Minibinder design against the anti-sigma F factor antagonist

The target is the anti-sigma F factor antagonist from Bacillota.

Target sequence: MEIVMKRAGSTLLVRMAGELDHHAVSGLRDKIDSKITLDNLKNVIFNFGGVDFMDSSGLGMVLGRYKLVSAQGGKVLACSLRPRVQRVFDLSGLQAKIPVFLSEQEALKNV

Starting binder sequence: PPPPGFDPLFRALAAFRLRGDKEDIEDLIEEMAEDSGEFEEFVPEIRRVRTPEDLEELIEEFDRVLQRALDRQ

Backbone model:
């Protein structure tokens, strides 16, 4: 799993590549939560452009960040989901909470 | 990595990570169980998890049910 985090104003951009599974999730959660707190960030955009697999651990991590950010009045958005990841996202019901965009630029317009 | 004599620090970090992993998975299971009965059995199961090994086993079981649901679509 490769992760690149960048800021755009008060929004954290989390660009991911590889497999988002139980082995990857704990480290990623720690980094995201720390960055939000230390930099007082309001929103998160998950960029799934390089993600070819996601299991329930990945879904749980995403839902957990949605709950954390929403409790602070912020937004969680997603972008660039590949078809396999989109199916898992839809089955979990996360698309009702986390708007999905085709690209990171489109997601950024909606923060 | 810390030397072997730092076992209490490793245990504390492991416990913190287990708690975070468990909380996220528990929330997912609860959300999905509201929509589908096939996930309901996992709600009491996740609440009983106490070790990383137990969590991994439960995640594997949950993912098998999730995959079967995906295949029916």
């Amino acid at each position: 799993m490769e992760i690149v985090m960048k800021r755009a104003g008060s929004t954290l951009l989390v660009r991911m590549a590889g497999e988002l599974d139980h082995h990857a999730v704990s480290g990623l959660r720690d980094k995201i939560d720390s960055k939000i707190t230390l930099d007082n960030l309001k929103n998160v955009i998950f960029n799934f452009g390089g993600v070819d697999f996601m299991d329930s651990s990945g879904l749980g991590m995403v839902l957990g960040r949605y709950k954390l950010v929403s409790a602070q009045g912020g937004k969680v958005l997603a972008c660039s989901l590949r078809p396999r990841v989109q199916r898992v996202f839809d089955l979990s019901g996360l698309q009702a909470k986390i708007p999905v965009f085709l690209s990171e630029q489109e997601a950024l317009k909606n923060v | 990595p810390p030397p072997p004599g730092f076992d209490p620090l490793f245990r504390a970090l492991a416990a913190f990570r287990l708690r975070g992993d468990k909380e996220d998975i528990e929330d997912l299971i609860e959300e999905m169980a509201e929509d589908s009965g096939e996930f309901e059995e996992f709600v009491p199961e996740i609440r009983r998890v106490r070790t990383p090994e137990d969590l991994e086993e439960l995640i594997e079981e949950f993912d098998r049910v999730l995959q079967r649901a995906l295949d029916r679509q």

All structures and outcomes here are computed predictions of the interface, and none has been checked by experiment.

The first variant applies R17S/L66Y to the starting design, and the modelled interface deteriorates sharply. Binder R17, on helix 1, starts in a salt bridge with target D30, while L66, on helix 3, rests against target L91. Serine cannot make that charge pair, and tyrosine may fit poorly where leucine sits. The variant has no reliable placement on the target, however, so neither explanation can be checked. The starting design remains the incumbent.

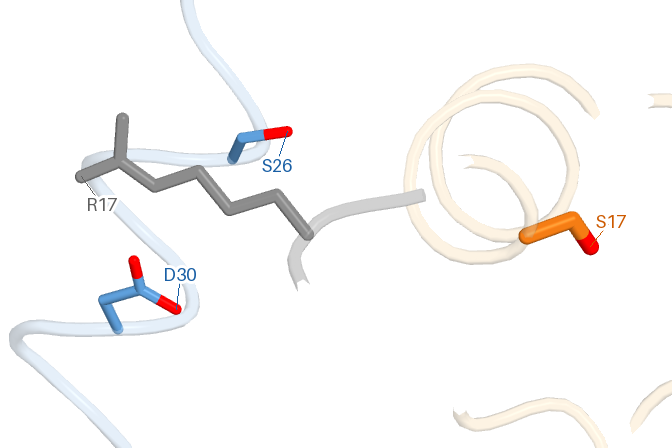
R17S beside target S26 and D30, with the variant laid onto the earlier pose, the old side chain in gray, the new one in orange and target residues in blue. In every panel, a dashed line is a polar contact in that particular model; only those that persist from model to model count as bonds in the text.

G20H/F62L is computed to be strongly unfavorable. On binder helix 1, position 20 only grazes target R29, whether glycine or histidine. On helix 3, leucine keeps the contact that F62 makes with target S56. Binder I25 and D63 lose their packing against target S57 and S56, respectively, while binder Q67 gains a hydrogen bond to target R84. The fit around these serines may have loosened, but either mutation could be responsible, and neither is kept.

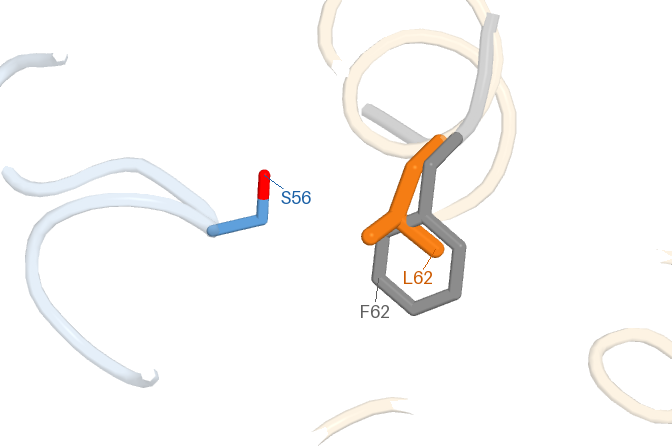
Binder mutation F62L beside target S56.

With D24Y/L70D, predicted affinity decreases greatly. In the incumbent, D24 on helix 1 forms salt bridges with target R29 and R65 and lies against G60 and M61. Binder L70, on helix 3, nestles against target R87, V88 and L91. The variant cannot be placed with confidence, plausibly because it both removes an acid from beside the arginines and puts one against a largely hydrophobic patch. The incumbent stands.

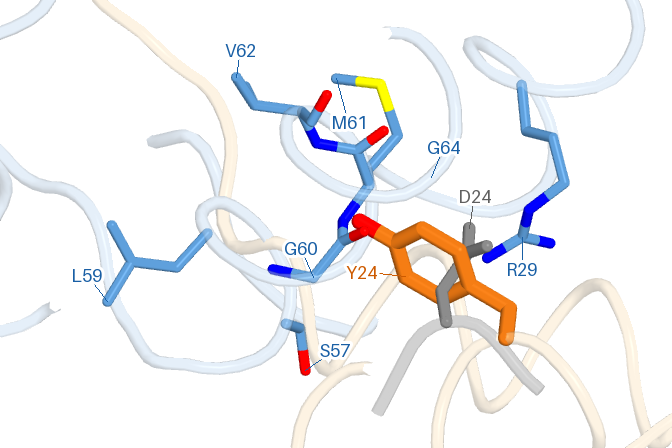
D24Y, laid onto the earlier pose, among target residues including R29, G60 and M61.

A15R/E31F is computed to be favorable. Both positions lie on binder helix 1, and position 15 has no consistent contact with the target before or after. Binder E31 forms a salt bridge with target K97, whereas F31 lies against target L63, G93, L94 and K97. Binder L66 also gains contact with target S56, and binder D24 loses contact with target M61. Covering nonpolar surface with an aromatic ring is probably worth more than the lost charge pair, although a contribution from A15R cannot be excluded. The variant becomes the incumbent, carrying both mutations forward.

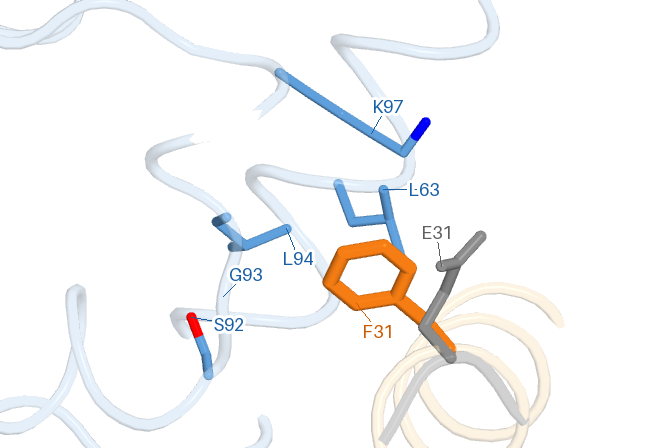
E31F with target L63, S92, G93, L94 and K97.

M32H/L66M makes the modelled interface deteriorate severely. In the incumbent, M32 on helix 1 touches target S92, and binder L66 spans target S56 and L91. Histidine is more polar and less adaptable than methionine, while methionine is longer and more flexible than leucine. Either swap could disturb close packing, but the variant has no dependable bound arrangement to show which. Both are dropped.

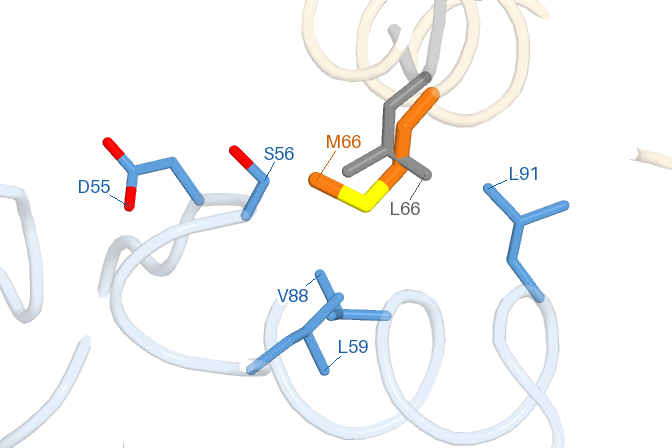
L66M with target D55, S56, L59, V88 and L91.

For D21L/A69V, predicted affinity is essentially unchanged. Binder D21, on helix 1, gives up a hydrogen bond to target S26 and a salt bridge with R29, and the leucine merely brushes target H22, V25, R29 and S57. On helix 3, valine keeps the contact that A69 makes with target L91. Elsewhere some packing is gained and some lost. The polar contacts of D21 thus appear dispensable, unless the other changes compensate. The incumbent is retained.

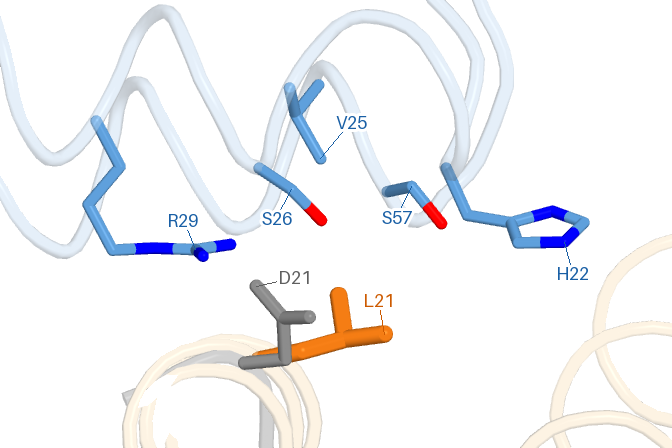
D21L near target H22, V25, S26, R29 and S57.

L28H/F62Y is computed to be highly unfavorable. Binder L28, on helix 1, fits against target S56, L59, G60 and L63, and histidine keeps only S56 and L59. Binder Y62 still meets target S56, but binder L66 and A69 both lose target L91, and binder I59 loses target H22. New contacts, including those from binder Q67 to target F53 and R84, do not make up the difference. A polar ring probably suits the leucine-lined site poorly, though the added hydroxyl at position 62 may also disturb helix 3. Neither mutation is kept.

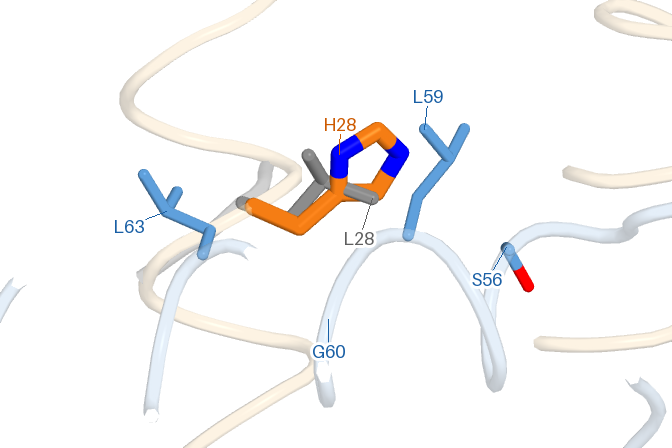
L28H facing target S56, L59, G60 and L63.

With M32F/I59K, predicted affinity decreases steeply. A rigid ring replaces the flexible binder methionine beside target S92. On helix 3, a charge replaces I59, which touches target H22 in the starting design. Crowding at one site or lost hydrophobic packing at the other could explain the result, but the variant's position on the target is too uncertain to tell. The incumbent stays.

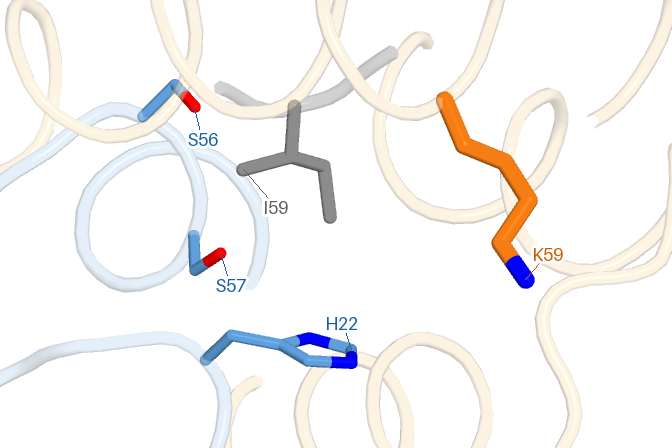
I59K, laid onto the earlier pose, near target H22, S56 and S57.

L18Y/T51S improves the modelled interface. Binder position 18 lies on helix 1 and position 51 in a loop, and neither keeps a regular contact with the target in either form. The gains appear elsewhere, as binder R17 settles against target S26 and binder I25 against target S56. A small adjustment in how helix 1 sits is possible, but the contacts do not reveal the cause or which mutation matters. Both are carried into the new incumbent.

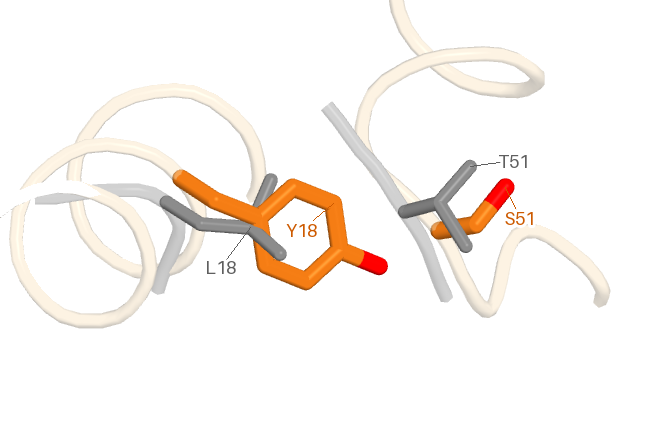
Binder mutations L18Y and T51S, with no target residue near enough to be drawn.

I25M/D63N is computed to be roughly neutral. On binder helix 1, methionine meets target S56 as I25 does. On helix 3, D63 hydrogen-bonds to target S56, including its backbone, but sits close to the like charge of target D55. Asparagine preserves the bonds to S56 and adds one to D55, and binder E56 picks up contact with target H22. Relieving the apparent repulsion brings no clear predicted benefit in this pairing, so the incumbent is unchanged.

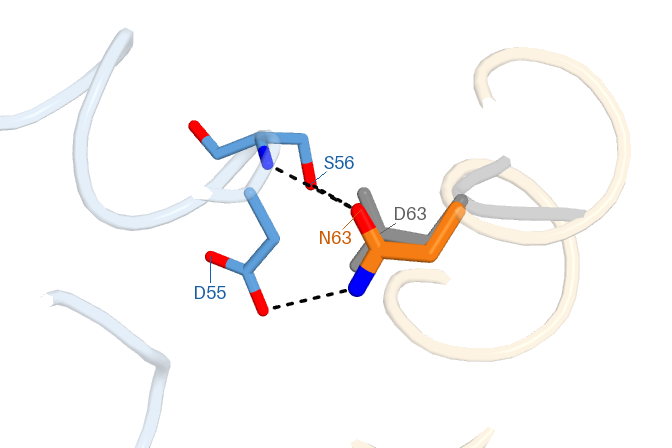
D63N beside target D55 and S56.

Under F31T/F62N, the modelled interface deteriorates drastically. The incumbent's F31 covers target L63, G93, L94 and K97, and its F62 rests on target S56. Both rings give way to small polar side chains, and no trustworthy complex emerges. Lost hydrophobic packing is the likely cause, though the share of each site is unknown. The variant is set aside.

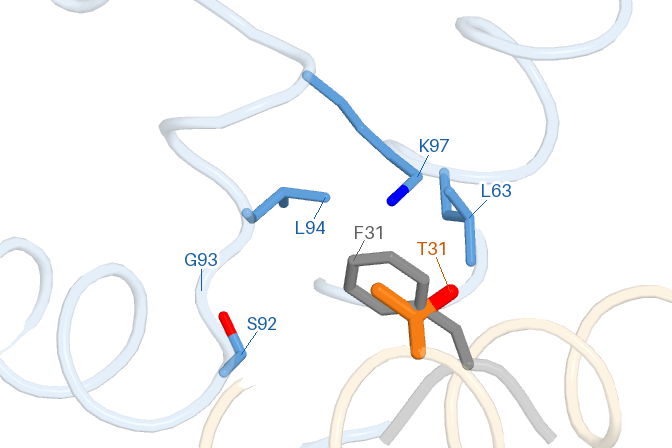
F31T with target L63, S92, G93, L94 and K97.

E56I/D63N leaves predicted affinity about where it is. Binder E56, on helix 3, has no persistent target contact in the incumbent. Isoleucine there reaches target H22, while binder D21 loses its contact with that histidine. Binder N63 again hydrogen-bonds to target D55 and S56. A neutral result with a different partner mutation suggests that the charge at position 63 matters little when the bonds to S56 are preserved. Neither mutation is adopted.

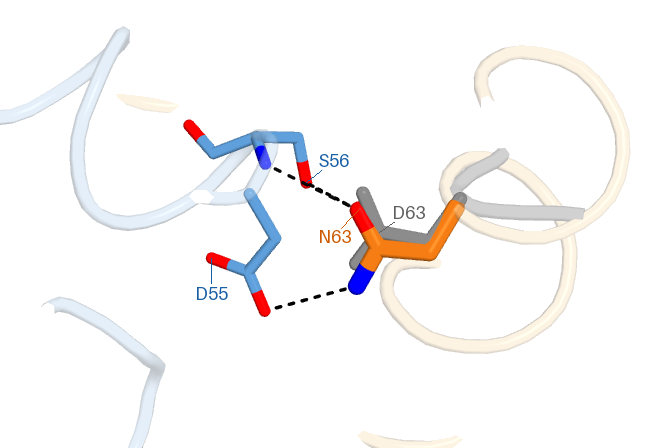
Binder mutation D63N with target D55 and S56.

With I25M/L58F, the modelled interface holds about level. Binder M25 keeps the contact with target S56 and extends to S57, while position 58, on helix 3, has no stable target contact as leucine or phenylalanine. Both sites seem to accept a different hydrophobic side chain without gaining from it, and the incumbent remains.

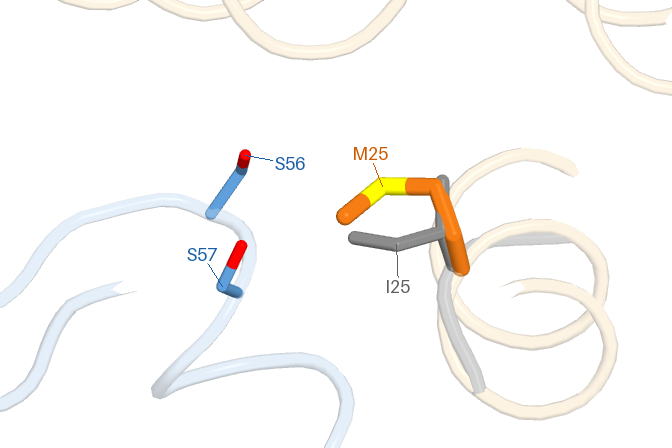
I25M beside target S56 and S57.

R17I/D21M is computed to make little difference. Binder I17 still touches target S26 but has no salt bridge to D30. Binder M21 lies against target H22 and R29, without the charge pairing that aspartate makes with R29. These helix 1 salt bridges therefore appear replaceable by nonpolar contact. This also points toward L66Y as the larger problem in R17S/L66Y, although serine and isoleucine are not equivalent replacements. The incumbent is kept.

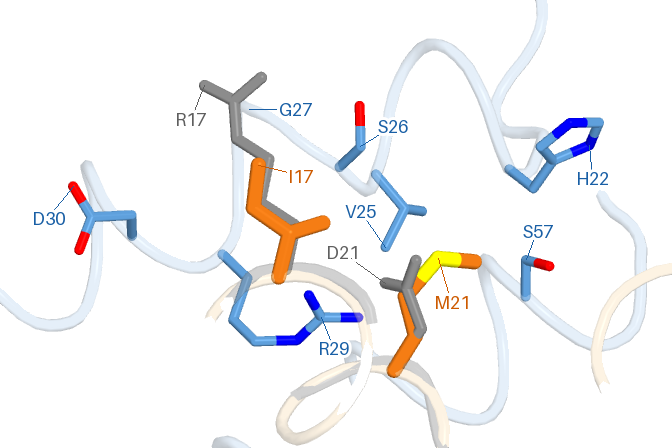
D21M and R17I with target residues including H22, S26, R29 and D30.

For D21Y/D24E, predicted affinity decreases. Binder Y21 trades the salt bridge with target R29 for hydrogen bonds to target H22 and S57. Binder E24 retains the salt bridges to target R29 and R65 and lies against R29, G60 and G64. Meanwhile binder R17 loses its packing against target S26, and binder I25 and L66 lose theirs against target S56. The larger side chains may gain local contacts at the expense of the overall fit. Neither is carried forward.

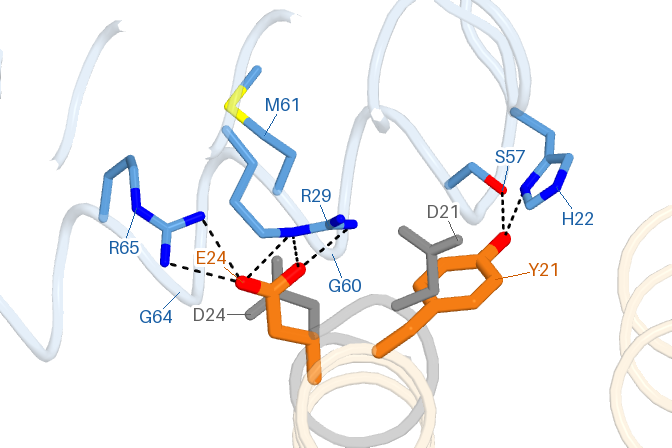
D24E and D21Y with target residues including H22, R29, S57, G60, G64 and R65.

F31S/M32V is computed to be very unfavorable. Serine removes the binder ring that covers the patch around target L63 and L94. Valine shortens the side chain that reaches target S92, and its branching is less suited to a helix. The variant has no well-defined position on the target, which is consistent with this part of helix 1 serving as an anchor, though the two effects cannot be separated. The incumbent stands.

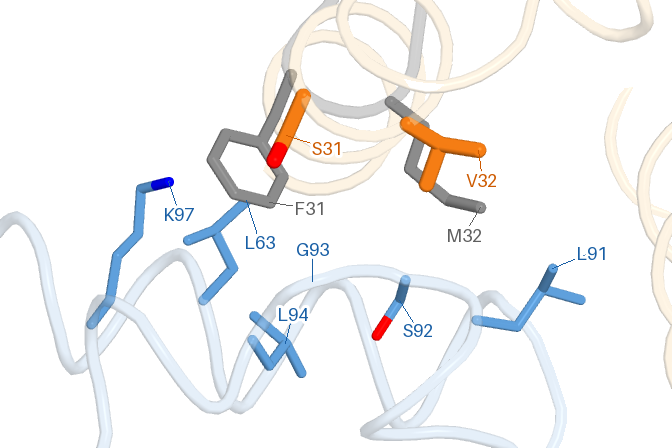
F31S and M32V with target L63, L91, S92, G93, L94 and K97.

The best design overall is A15R/L18Y/E31F/T51S. Its modelled interface is greatly improved over that of the starting design and is predicted with confidence.

Final binder sequence: PPPPGFDPLFRALARFRYRGDKEDIEDLIEFMAEDSGEFEEFVPEIRRVRSPEDLEELIEEFDRVLQRALDRQ

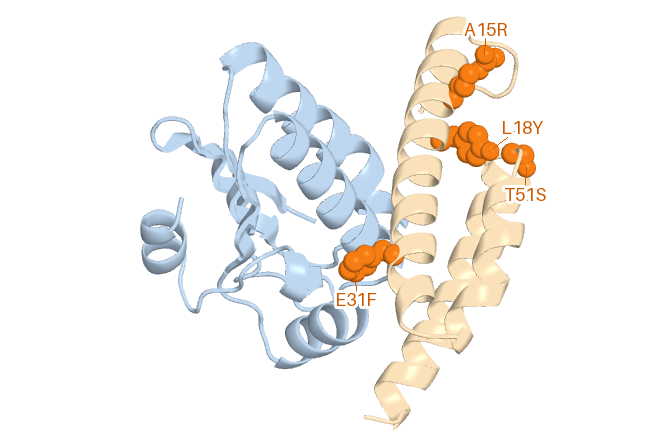
The whole final complex, with the target in pale blue, the binder in pale orange and the side chains that differ from the start as orange spheres.

Against this target, the predictions favor a hydrophobic face formed by binder helices 1 and 3. On helix 1, that means leucine at 28 against target L59, G60 and L63, phenylalanine at 31 over target L63, G93, L94 and K97, and methionine at 32 beside target S92. On helix 3, it means phenylalanine at 62 against target S56, leucine at 66 between target S56 and L91, and leucine at 70 against target R87, V88 and L91. Because mutations come in pairs throughout, each single-position preference is an inference.

Among polar contacts, the predictions favor aspartate at binder position 24, paired with target R29 and R65, and either aspartate or asparagine at 63 to hydrogen-bond with target S56. Binder D27 pairs with target K67 but is never varied. There is more freedom at binder positions 17, 21, 25, 56, 58 and 69, where the nonpolar replacements tried leave predicted affinity about the same. Binder R15, Y18 and S51 belong to favorable variants but have no evident direct role in contact.

The predictions argue against putting small, polar or charged side chains into the hydrophobic face, and against enlarging binder positions 21 and 24 together. Even conservative swaps at binder M32, F62 and L66 call for caution, since every variant that alters one of them is computed to be strongly unfavorable.